# A nanobody against an Acetobacter HutD family protein

The starting design is a 120-residue nanobody that sits across several strands and neighbouring loops of its target, a HutD family protein from Acetobacter. All structures and binding effects here are computed, not measured.

Target sequence (possibly a single domain): MWQRQCLSEIRAQPWRNGQGVTRLIAEETTSGAGLQWRLSVADILNDAPFSRFRGWWRYFAILSQGEVALSAKDKSWCHLIKNKNSPIEFSGDEDVLSACSAGGVQALNLMIKDEKDNVKKIDFSFFDKQFSFSGKNKGTQRVFIFPSVGRWVLSRNDSSDMRLLPGEVWNCVVSDNSENILIPQEKESSLFRIIL

Starting nanobody: QVQLQESGGGLVQPGGSLRLSCAASGSVPFIFFMGWYRQAPGKQREQVATIWIANVTDYADSVKGRFTISRDNAKNTVYLQMNSLKPEDTAVYYCNAGYVLGYSSKGESWGQGTQVTVSS

Modelled complex:
Amino acid sequence: MWQRQCLSEIRAQPWRNGQGVTRLIAEETTSGAGLQWRLSVADILNDAPFSRFRGWWRYFAILSQGEVALSAKDKSWCHLIKNKNSPIEFSGDEDVLSACSAGGVQALNLMIKDEKDNVKKIDFSFFDKQFSFSGKNKGTQRVFIFPSVGRWVLSRNDSSDMRLLPGEVWNCVVSDNSENILIPQEKESSLFRIIL
Amino acid sequence: QVQLQESGGGLVQPGGSLRLSCAASGSVPFIFFMGWYRQAPGKQREQVATIWIANVTDYADSVKGRFTISRDNAKNTVYLQMNSLKPEDTAVYYCNAGYVLGYSSKGESWGQGTQVTVSS
Repeated sequence: MWQRQCLSEIRAQPWRNGQGVTRLIAEETTSGAGLQWRLSVADILNDAPFSRFRGWWRYFAILSQGEVALSAKDKSWCHLIKNKNSPIEFSGDEDVLSACSAGGVQALNLMIKDEKDNVKKIDFSFFDKQFSFSGKNKGTQRVFIFPSVGRWVLSRNDSSDMRLLPGEVWNCVVSDNSENILIPQEKESSLFRIIL
Repeated sequence: QVQLQESGGGLVQPGGSLRLSCAASGSVPFIFFMGWYRQAPGKQREQVATIWIANVTDYADSVKGRFTISRDNAKNTVYLQMNSLKPEDTAVYYCNAGYVLGYSSKGESWGQGTQVTVSS
């Protein structure tokens, strides 16, 4: 059963430096082993260093209008990212600096505990055209969908069509053969899908 | 493709001051850092000072408290204020800038260098 949340209705936690807020979307904690992954959406208001999270792997994408420039302080890489780009990934132990366009941006963050097989199981994908997926031969999967540009329709053979809009997050546990079809409704459309 | 134009080098007595400038020109989406390296005869080029976005600055230990890096974003210009100069500061000073060209494409530029000589 697909469930919808509006990002604006999720509790925002201000940063100590006043340069943004974070909304926790979901996380998984294992008793005795602690936090395994965390999915959040941040409003980034100004240029800032990223916090370091030793032992974690990070995925980063932009949901809103505008752009973010990211650079590793060791000068090994940089990116200029918009809401129509694939997510980037990097070690949480890196020193990273960011600059955002005027008015700020809204960013999608996924942190995964950096253990041998954990990162290989993550699928964080960008789509700008129709696509489909199912749970066939994949076991139980927790799926999150973040429309970033344009309207989308989620079609299933066992339910009414669902309309997906920017500013929402949709999630489901997917384990069956039923096909989930994502259909863009405008020429300029994009979304992110995360499978955990 | 950023081009860098340095100015402000010269001859100064120990204890004196100089101000270096480096102006960046060219069309790039974003400049992440600008700064200076220096190279004395027979020595390796060493980092002197760097200014990053978000006003993050880095200094070599040998210049902390004496040198100050600053920027004027409207002019895409970085300045190095050098106070309490010592003979050991004698070197060619090179301006350096790093920038993004696109989604994952980066560039780095260097100036031609300006001579600073500290001599009594």

Numbering is sequential along each chain, not by an antibody scheme. CDR1 lies over the target's Ala69, Cys78 and Leu80, CDR2 covers its Lys73, Lys75 and Leu97, and CDR3 follows its strand around His79. Each variant is made from the best design so far and compared with it.

## F30I+F32P+D58Y+S105T

Problem: What does F30I+F32P+D58Y+S105T, spanning all three CDRs, do?

Solution: It is predicted to impair binding severely and is dropped. No reliable bound arrangement emerges. The replacements remove aromatic rings beside target Ala69 and a salt bridge to target Lys73, and proline may distort CDR1, but their effects cannot be separated.

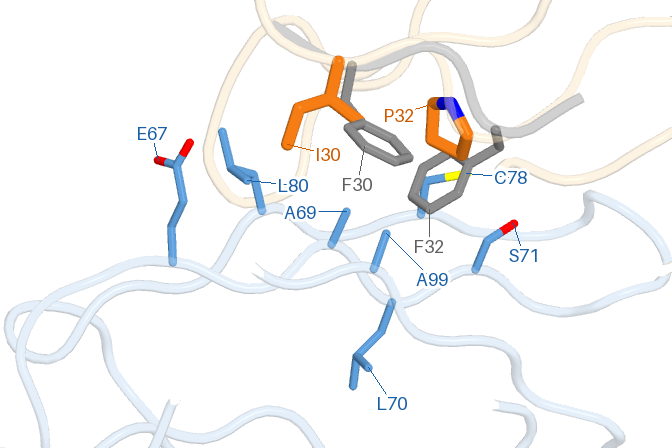
F30I and F32P near target Ala69, Ser71 and Cys78, with old side chains gray, new ones orange and target residues blue. Throughout, dashed lines are the polar contacts of just the one model drawn; the text follows the consensus of the predictions, so the two can differ.

## W52F

Problem: How does W52F in CDR2 fare?

Solution: This variant is expected to be a stronger binder and becomes the best design so far. Like tryptophan, Phe52 touches target Lys73, Lys75 and Leu97. Elsewhere, Asp58 loses its salt bridge and Pro29 leaves target Leu80. The contacts do not explain the gain, though a smaller ring may fit better.

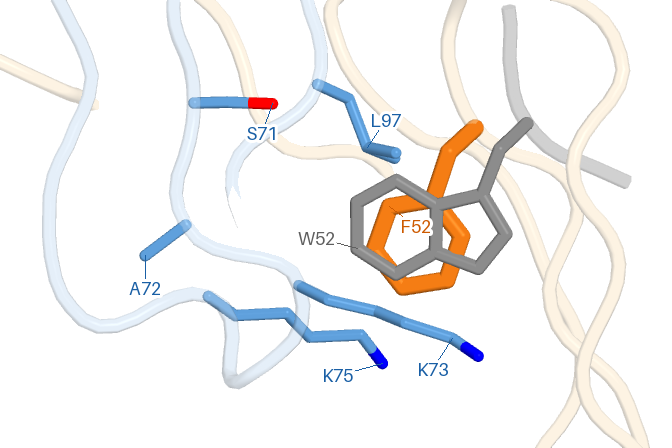
W52F beside target Lys73, Lys75 and Leu97.

## F30M+A54G+D58V+Y103W

Problem: What follows from F30M+A54G+D58V+Y103W?

Solution: A much weaker binder is expected, so Phe52 remains the only change. Met30 still meets target Ala69, and Val58 reaches target Lys73. However, Gly54 only grazes target Asp47, and Trp103 lacks tyrosine's hydrogen bonds to the target backbone at Ser86 and Pro87, though it adds one to His79. No single cause is isolated.

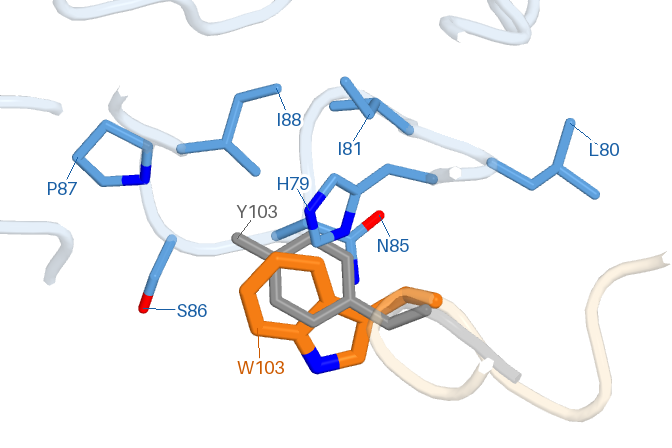
Y103W near target Leu80, Asn85, Ser86 and Ile88.

## F33E+Y99L+S104D+K106T

Problem: How does F33E+Y99L+S104D+K106T, in CDR1 and CDR3, compare?

Solution: It is predicted to impair binding greatly and is discarded. The complex cannot be modelled with confidence. Phe33 had rested against target Lys75, and Lys106 along target Ser76, Trp77 and Cys78. Losing the ring and the long side chain may remove needed surface.

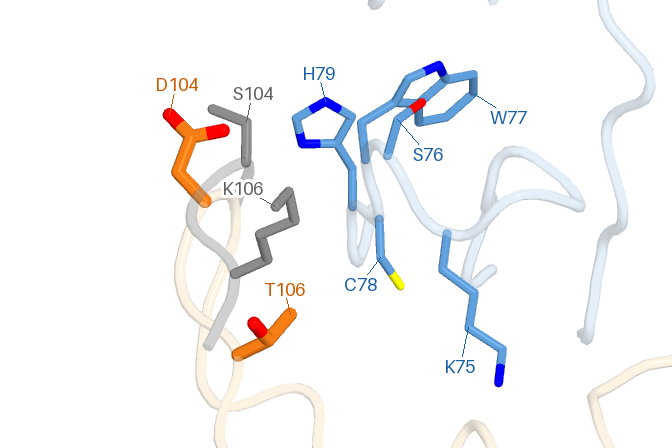
K106T and S104D near target Trp77, Cys78 and His79.

## F32Y+F33L+T50I+Y99L

Problem: What is the effect of F32Y+F33L+T50I+Y99L?

Solution: The variant is expected to be a weaker binder and is set aside. Tyr32, Leu33 and Leu99 keep their predecessors' contacts. In CDR2, Ile50 lacks the hydroxyl that let threonine hydrogen-bond to target Lys75, plausibly part of the cost.

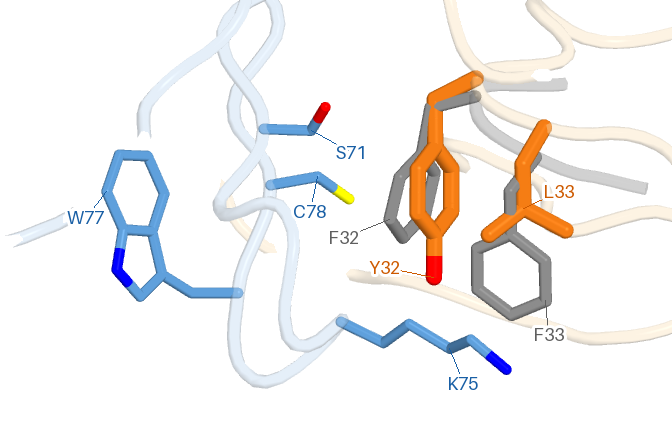
F32Y and F33L beside target Ser71, Lys75 and Cys78.

## F33S+Y103V+S104Y+K106H

Problem: What happens with F33S+Y103V+S104Y+K106H?

Solution: A far weaker binder is expected, and it is not kept. Its placement is too uncertain to assign contacts. Serine removes the ring beside target Lys75, while valine lacks Tyr103's reach toward target Asn85 and Ile88. Either could contribute.

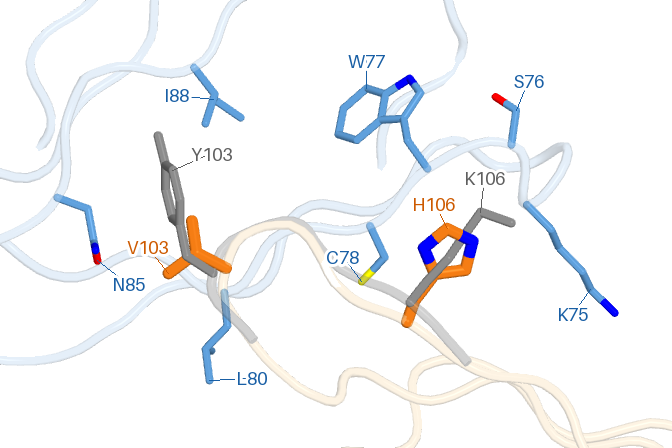
Y103V and K106H near target Trp77, Cys78, Asn85 and Ile88.

## S104M

Problem: What does S104M in CDR3 do alone?

Solution: It is predicted to impair binding, so serine stays. Methionine lies against target His79, which serine only brushed, but neighbouring Tyr103 loses its hydrogen bonds to the target backbone at Leu80 and Pro87. In this setting, the new contact apparently does not offset that loss.

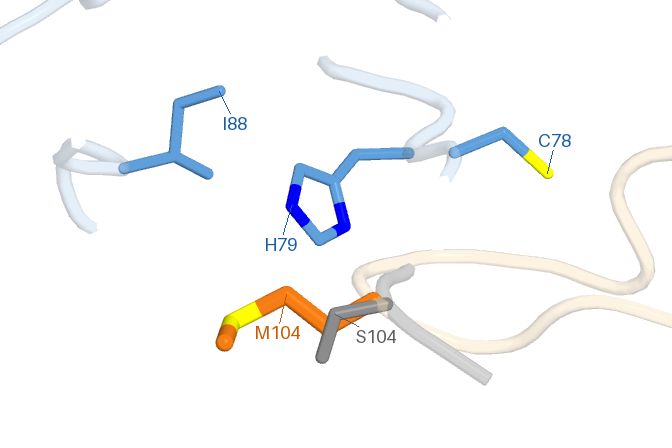
S104M beside target Cys78, His79 and Ile88.

## F33Q

Problem: How does F33Q in CDR1 compare?

Solution: Glutamine is expected to give a weaker binder and is not adopted. It still touches target Lys75, but a flexible, polar side chain may cover lysine's hydrocarbon stem less well than a flat ring.

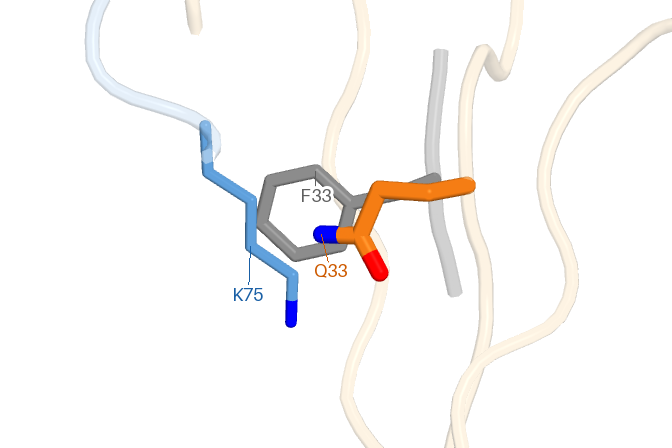
F33Q beside target Lys75.

## F33I

Problem: And what about F33I?

Solution: This replacement is predicted to impair binding sharply, so Phe33 stays. Contact with target Lys75 persists, and Pro29 even regains target Leu80, leaving the size of the loss unexplained. Hydrophobicity alone seems insufficient at position 33; an aromatic face may matter.

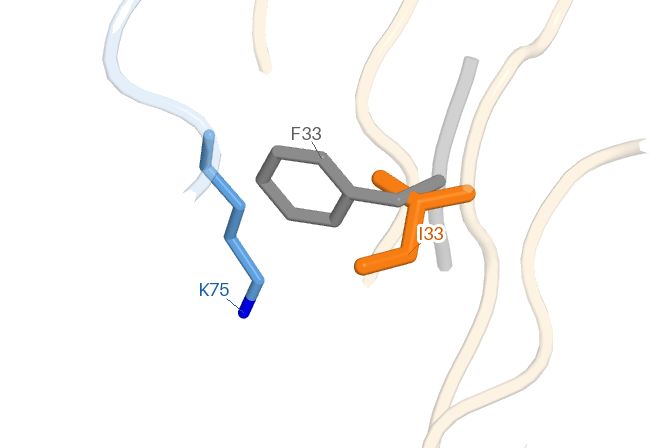
F33I beside target Lys75.

## I53K

Problem: What comes of I53K in CDR2?

Solution: A weaker binder is expected, and isoleucine is retained. Ile53 spans target Leu97, Ser98 and Ala99, whereas lysine keeps only Ala99. The binder's Phe32 also trades target Cys78 for Leu97. This largely nonpolar patch probably suits a branched hydrocarbon better than a charge.

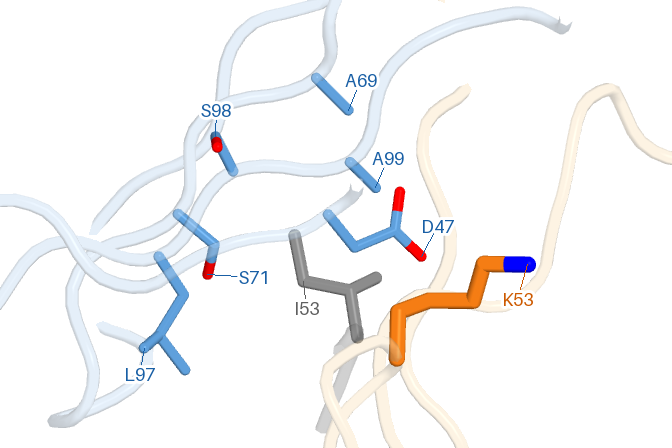
I53K near target Leu97, Ser98 and Ala99.

## S104Y

Problem: How does S104Y in CDR3 fare?

Solution: It too is predicted to impair binding and is dropped. As with methionine, fuller contact with target His79 accompanies the loss of Tyr103's hydrogen bonds to target Leu80 and Pro87. Bulk added here without other changes may displace the loop.

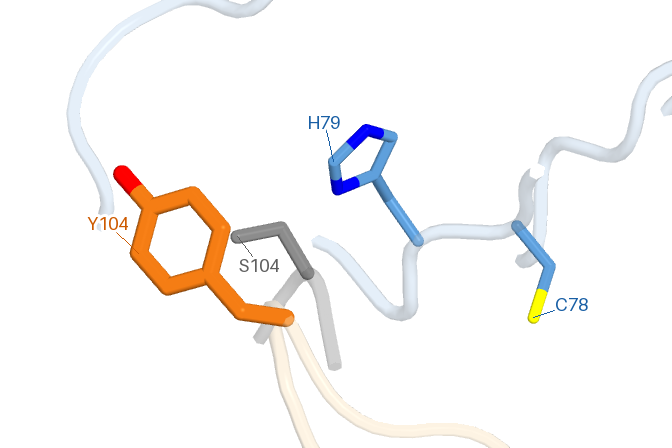
S104Y beside target Cys78 and His79.

## F30Y+S104M+K106M+G107Q

Problem: What results from F30Y+S104M+K106M+G107Q?

Solution: The combination is predicted to improve binding, and all four replacements carry forward. Tyr30 adds target Leu80 to its Ala69 contact, and Met106 keeps target Trp77 and Cys78 while trading Ser76 for Lys75. Phe32 gains target His79 and Leu80, and Ile53 gains target Leu70. Met104 and Gln107 have no persistent partner, and Tyr103 again loses those hydrogen bonds. Broader nonpolar contact may compensate, but no single replacement can be credited.

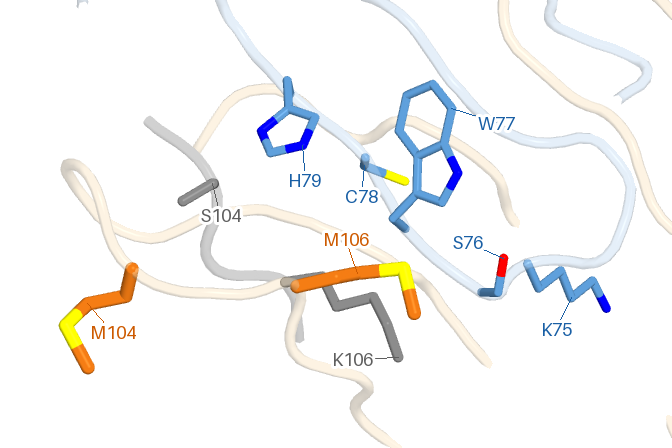
K106M and S104M near target Lys75, Trp77, Cys78 and His79.

## G102S

Problem: What does G102S in CDR3 do?

Solution: Predicted binding is essentially unchanged, and glycine stays. Neither residue makes lasting contact with the target, which fits the lack of effect.

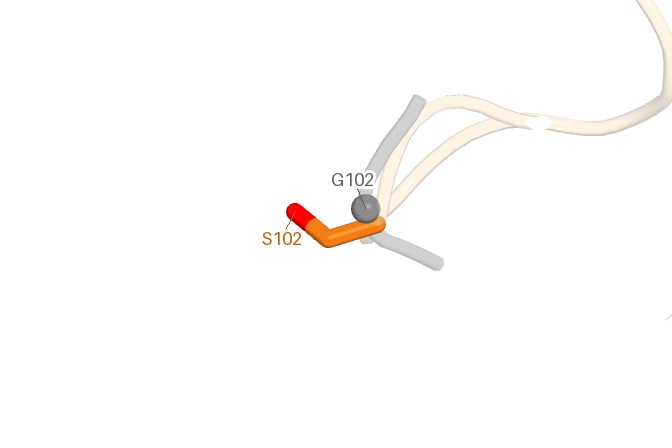
G102S, with no target residue close enough to be drawn.

## F33Y+F52W+I53W+V56Q

Problem: How does F33Y+F52W+I53W+V56Q, mostly in CDR2, compare?

Solution: It is expected to be a much weaker binder and is discarded. Trp53 loses isoleucine's contacts with target Ala69 and Leu70, Gln56 only skims target Leu97, and Tyr33 keeps target Lys75 but not Cys78. Adjacent tryptophans may crowd the site, and position 52 has already favored phenylalanine.

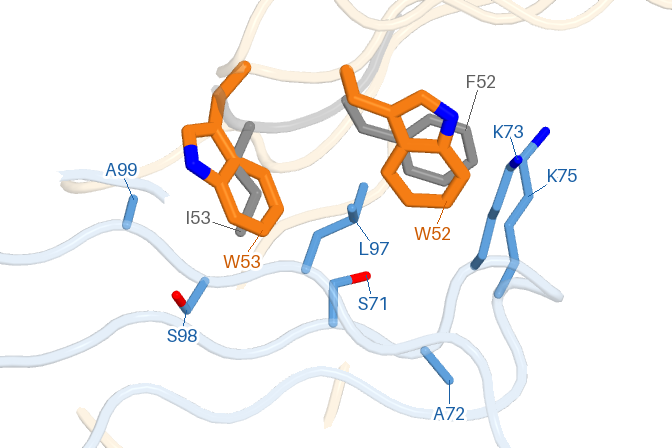
I53W and F52W near target Lys73, Lys75, Leu97 and Ala99.

## P29L+Y30R+F33Y+V100A

Problem: What is the outcome of P29L+Y30R+F33Y+V100A, mostly in CDR1?

Solution: A stronger binder is expected, and this becomes the best design so far. Leu29 reaches target Leu80, which proline did not, while Arg30 and Tyr33 preserve the earlier contacts. Ala100 gives up target Cys78. Tyr103 gains contact with target Leu80 and a hydrogen bond to target Glu67. The smaller Ala100 may let CDR3 resettle, though the replacements are not separated.

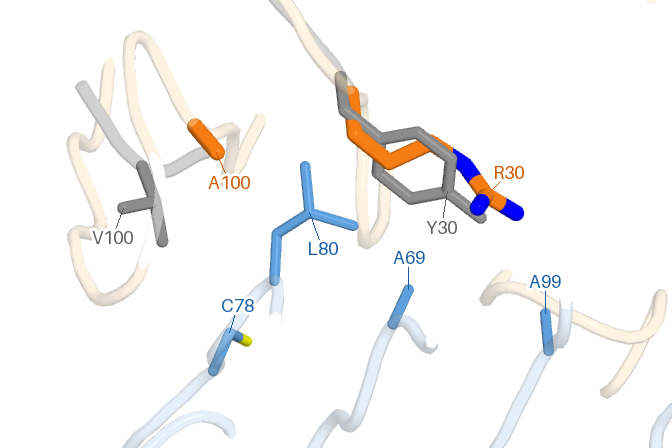
Y30R and V100A near target Ala69, Cys78 and Leu80.

## F32L+Y33F+N55S+M104Y

Problem: What does F32L+Y33F+N55S+M104Y do?

Solution: It is predicted to impair binding heavily and is dropped. Leu32 retains target Cys78 but loses Ala69, His79 and Leu80, and Phe33 loses target Cys78. In the best design so far, Met104 makes a backbone hydrogen bond with target Leu80 and touches Ile81, Asn85 and Ile88; Tyr104 meets only His79. Position 55 stays clear of the target. The losses at 32 and 104 are likely contributors.

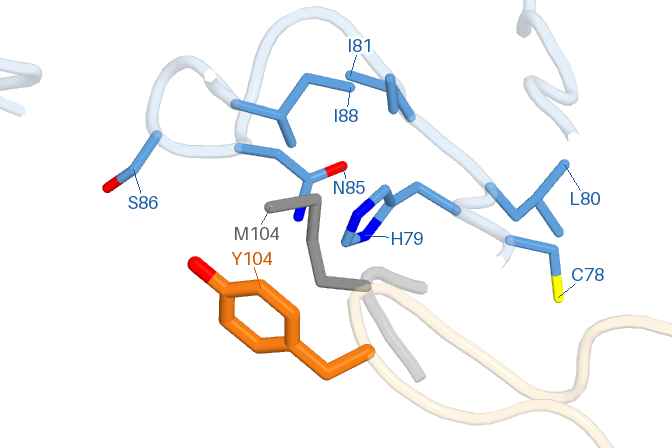
M104Y near target His79, Leu80, Ile81 and Ile88.

## The final design

The overall best differs from the start by P29L+F30R+F33Y+W52F+V100A+S104M+K106M+G107Q. It is expected to be a much stronger binder, and its interface is modelled with confidence.

Final sequence: QVQLQESGGGLVQPGGSLRLSCAASGSVLRIFYMGWYRQAPGKQREQVATIFIANVTDYADSVKGRFTISRDNAKNTVYLQMNSLKPEDTAVYYCNAGYALGYMSMQESWGQGTQVTVSS

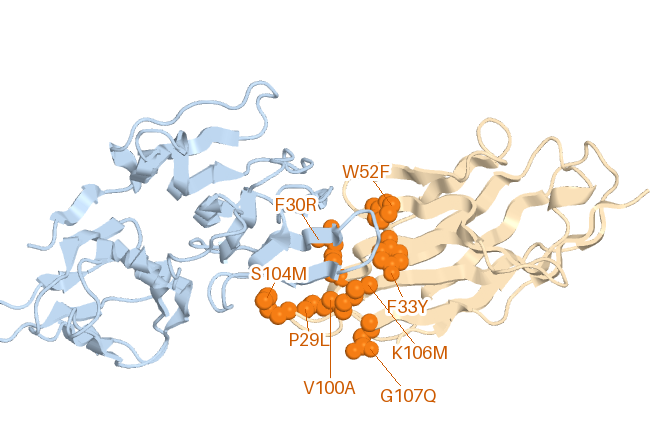
The whole final complex, with the target pale blue, the binder pale orange and side chains that differ from the start as orange spheres.

## What this target wants

The predictions favor broad, mostly nonpolar coverage of the target's Ala69, Cys78 and Leu80. The binder's Phe32 spans them, with Leu29 and Arg30 also meeting Leu80. Around target Lys75, they favor an aromatic ring at 33 and hydroxyl partners, Tyr37 and Thr50. In CDR2, phenylalanine is preferred to tryptophan at 52, and isoleucine to lysine at 53, both beside target Leu97.

In CDR3, Tyr103 hydrogen-bonds to target Glu67, Met104 pairs with the target backbone at Leu80, and Met106 covers target Trp77 and Cys78. Methionine at 104 is favored only in the company of other replacements.

The predictions argue against glutamine or isoleucine at 33, lysine at 53, and enlarging 104 alone. Replacing Phe32, Thr50 or Tyr103 also warrants caution, although that evidence comes only from combined replacements.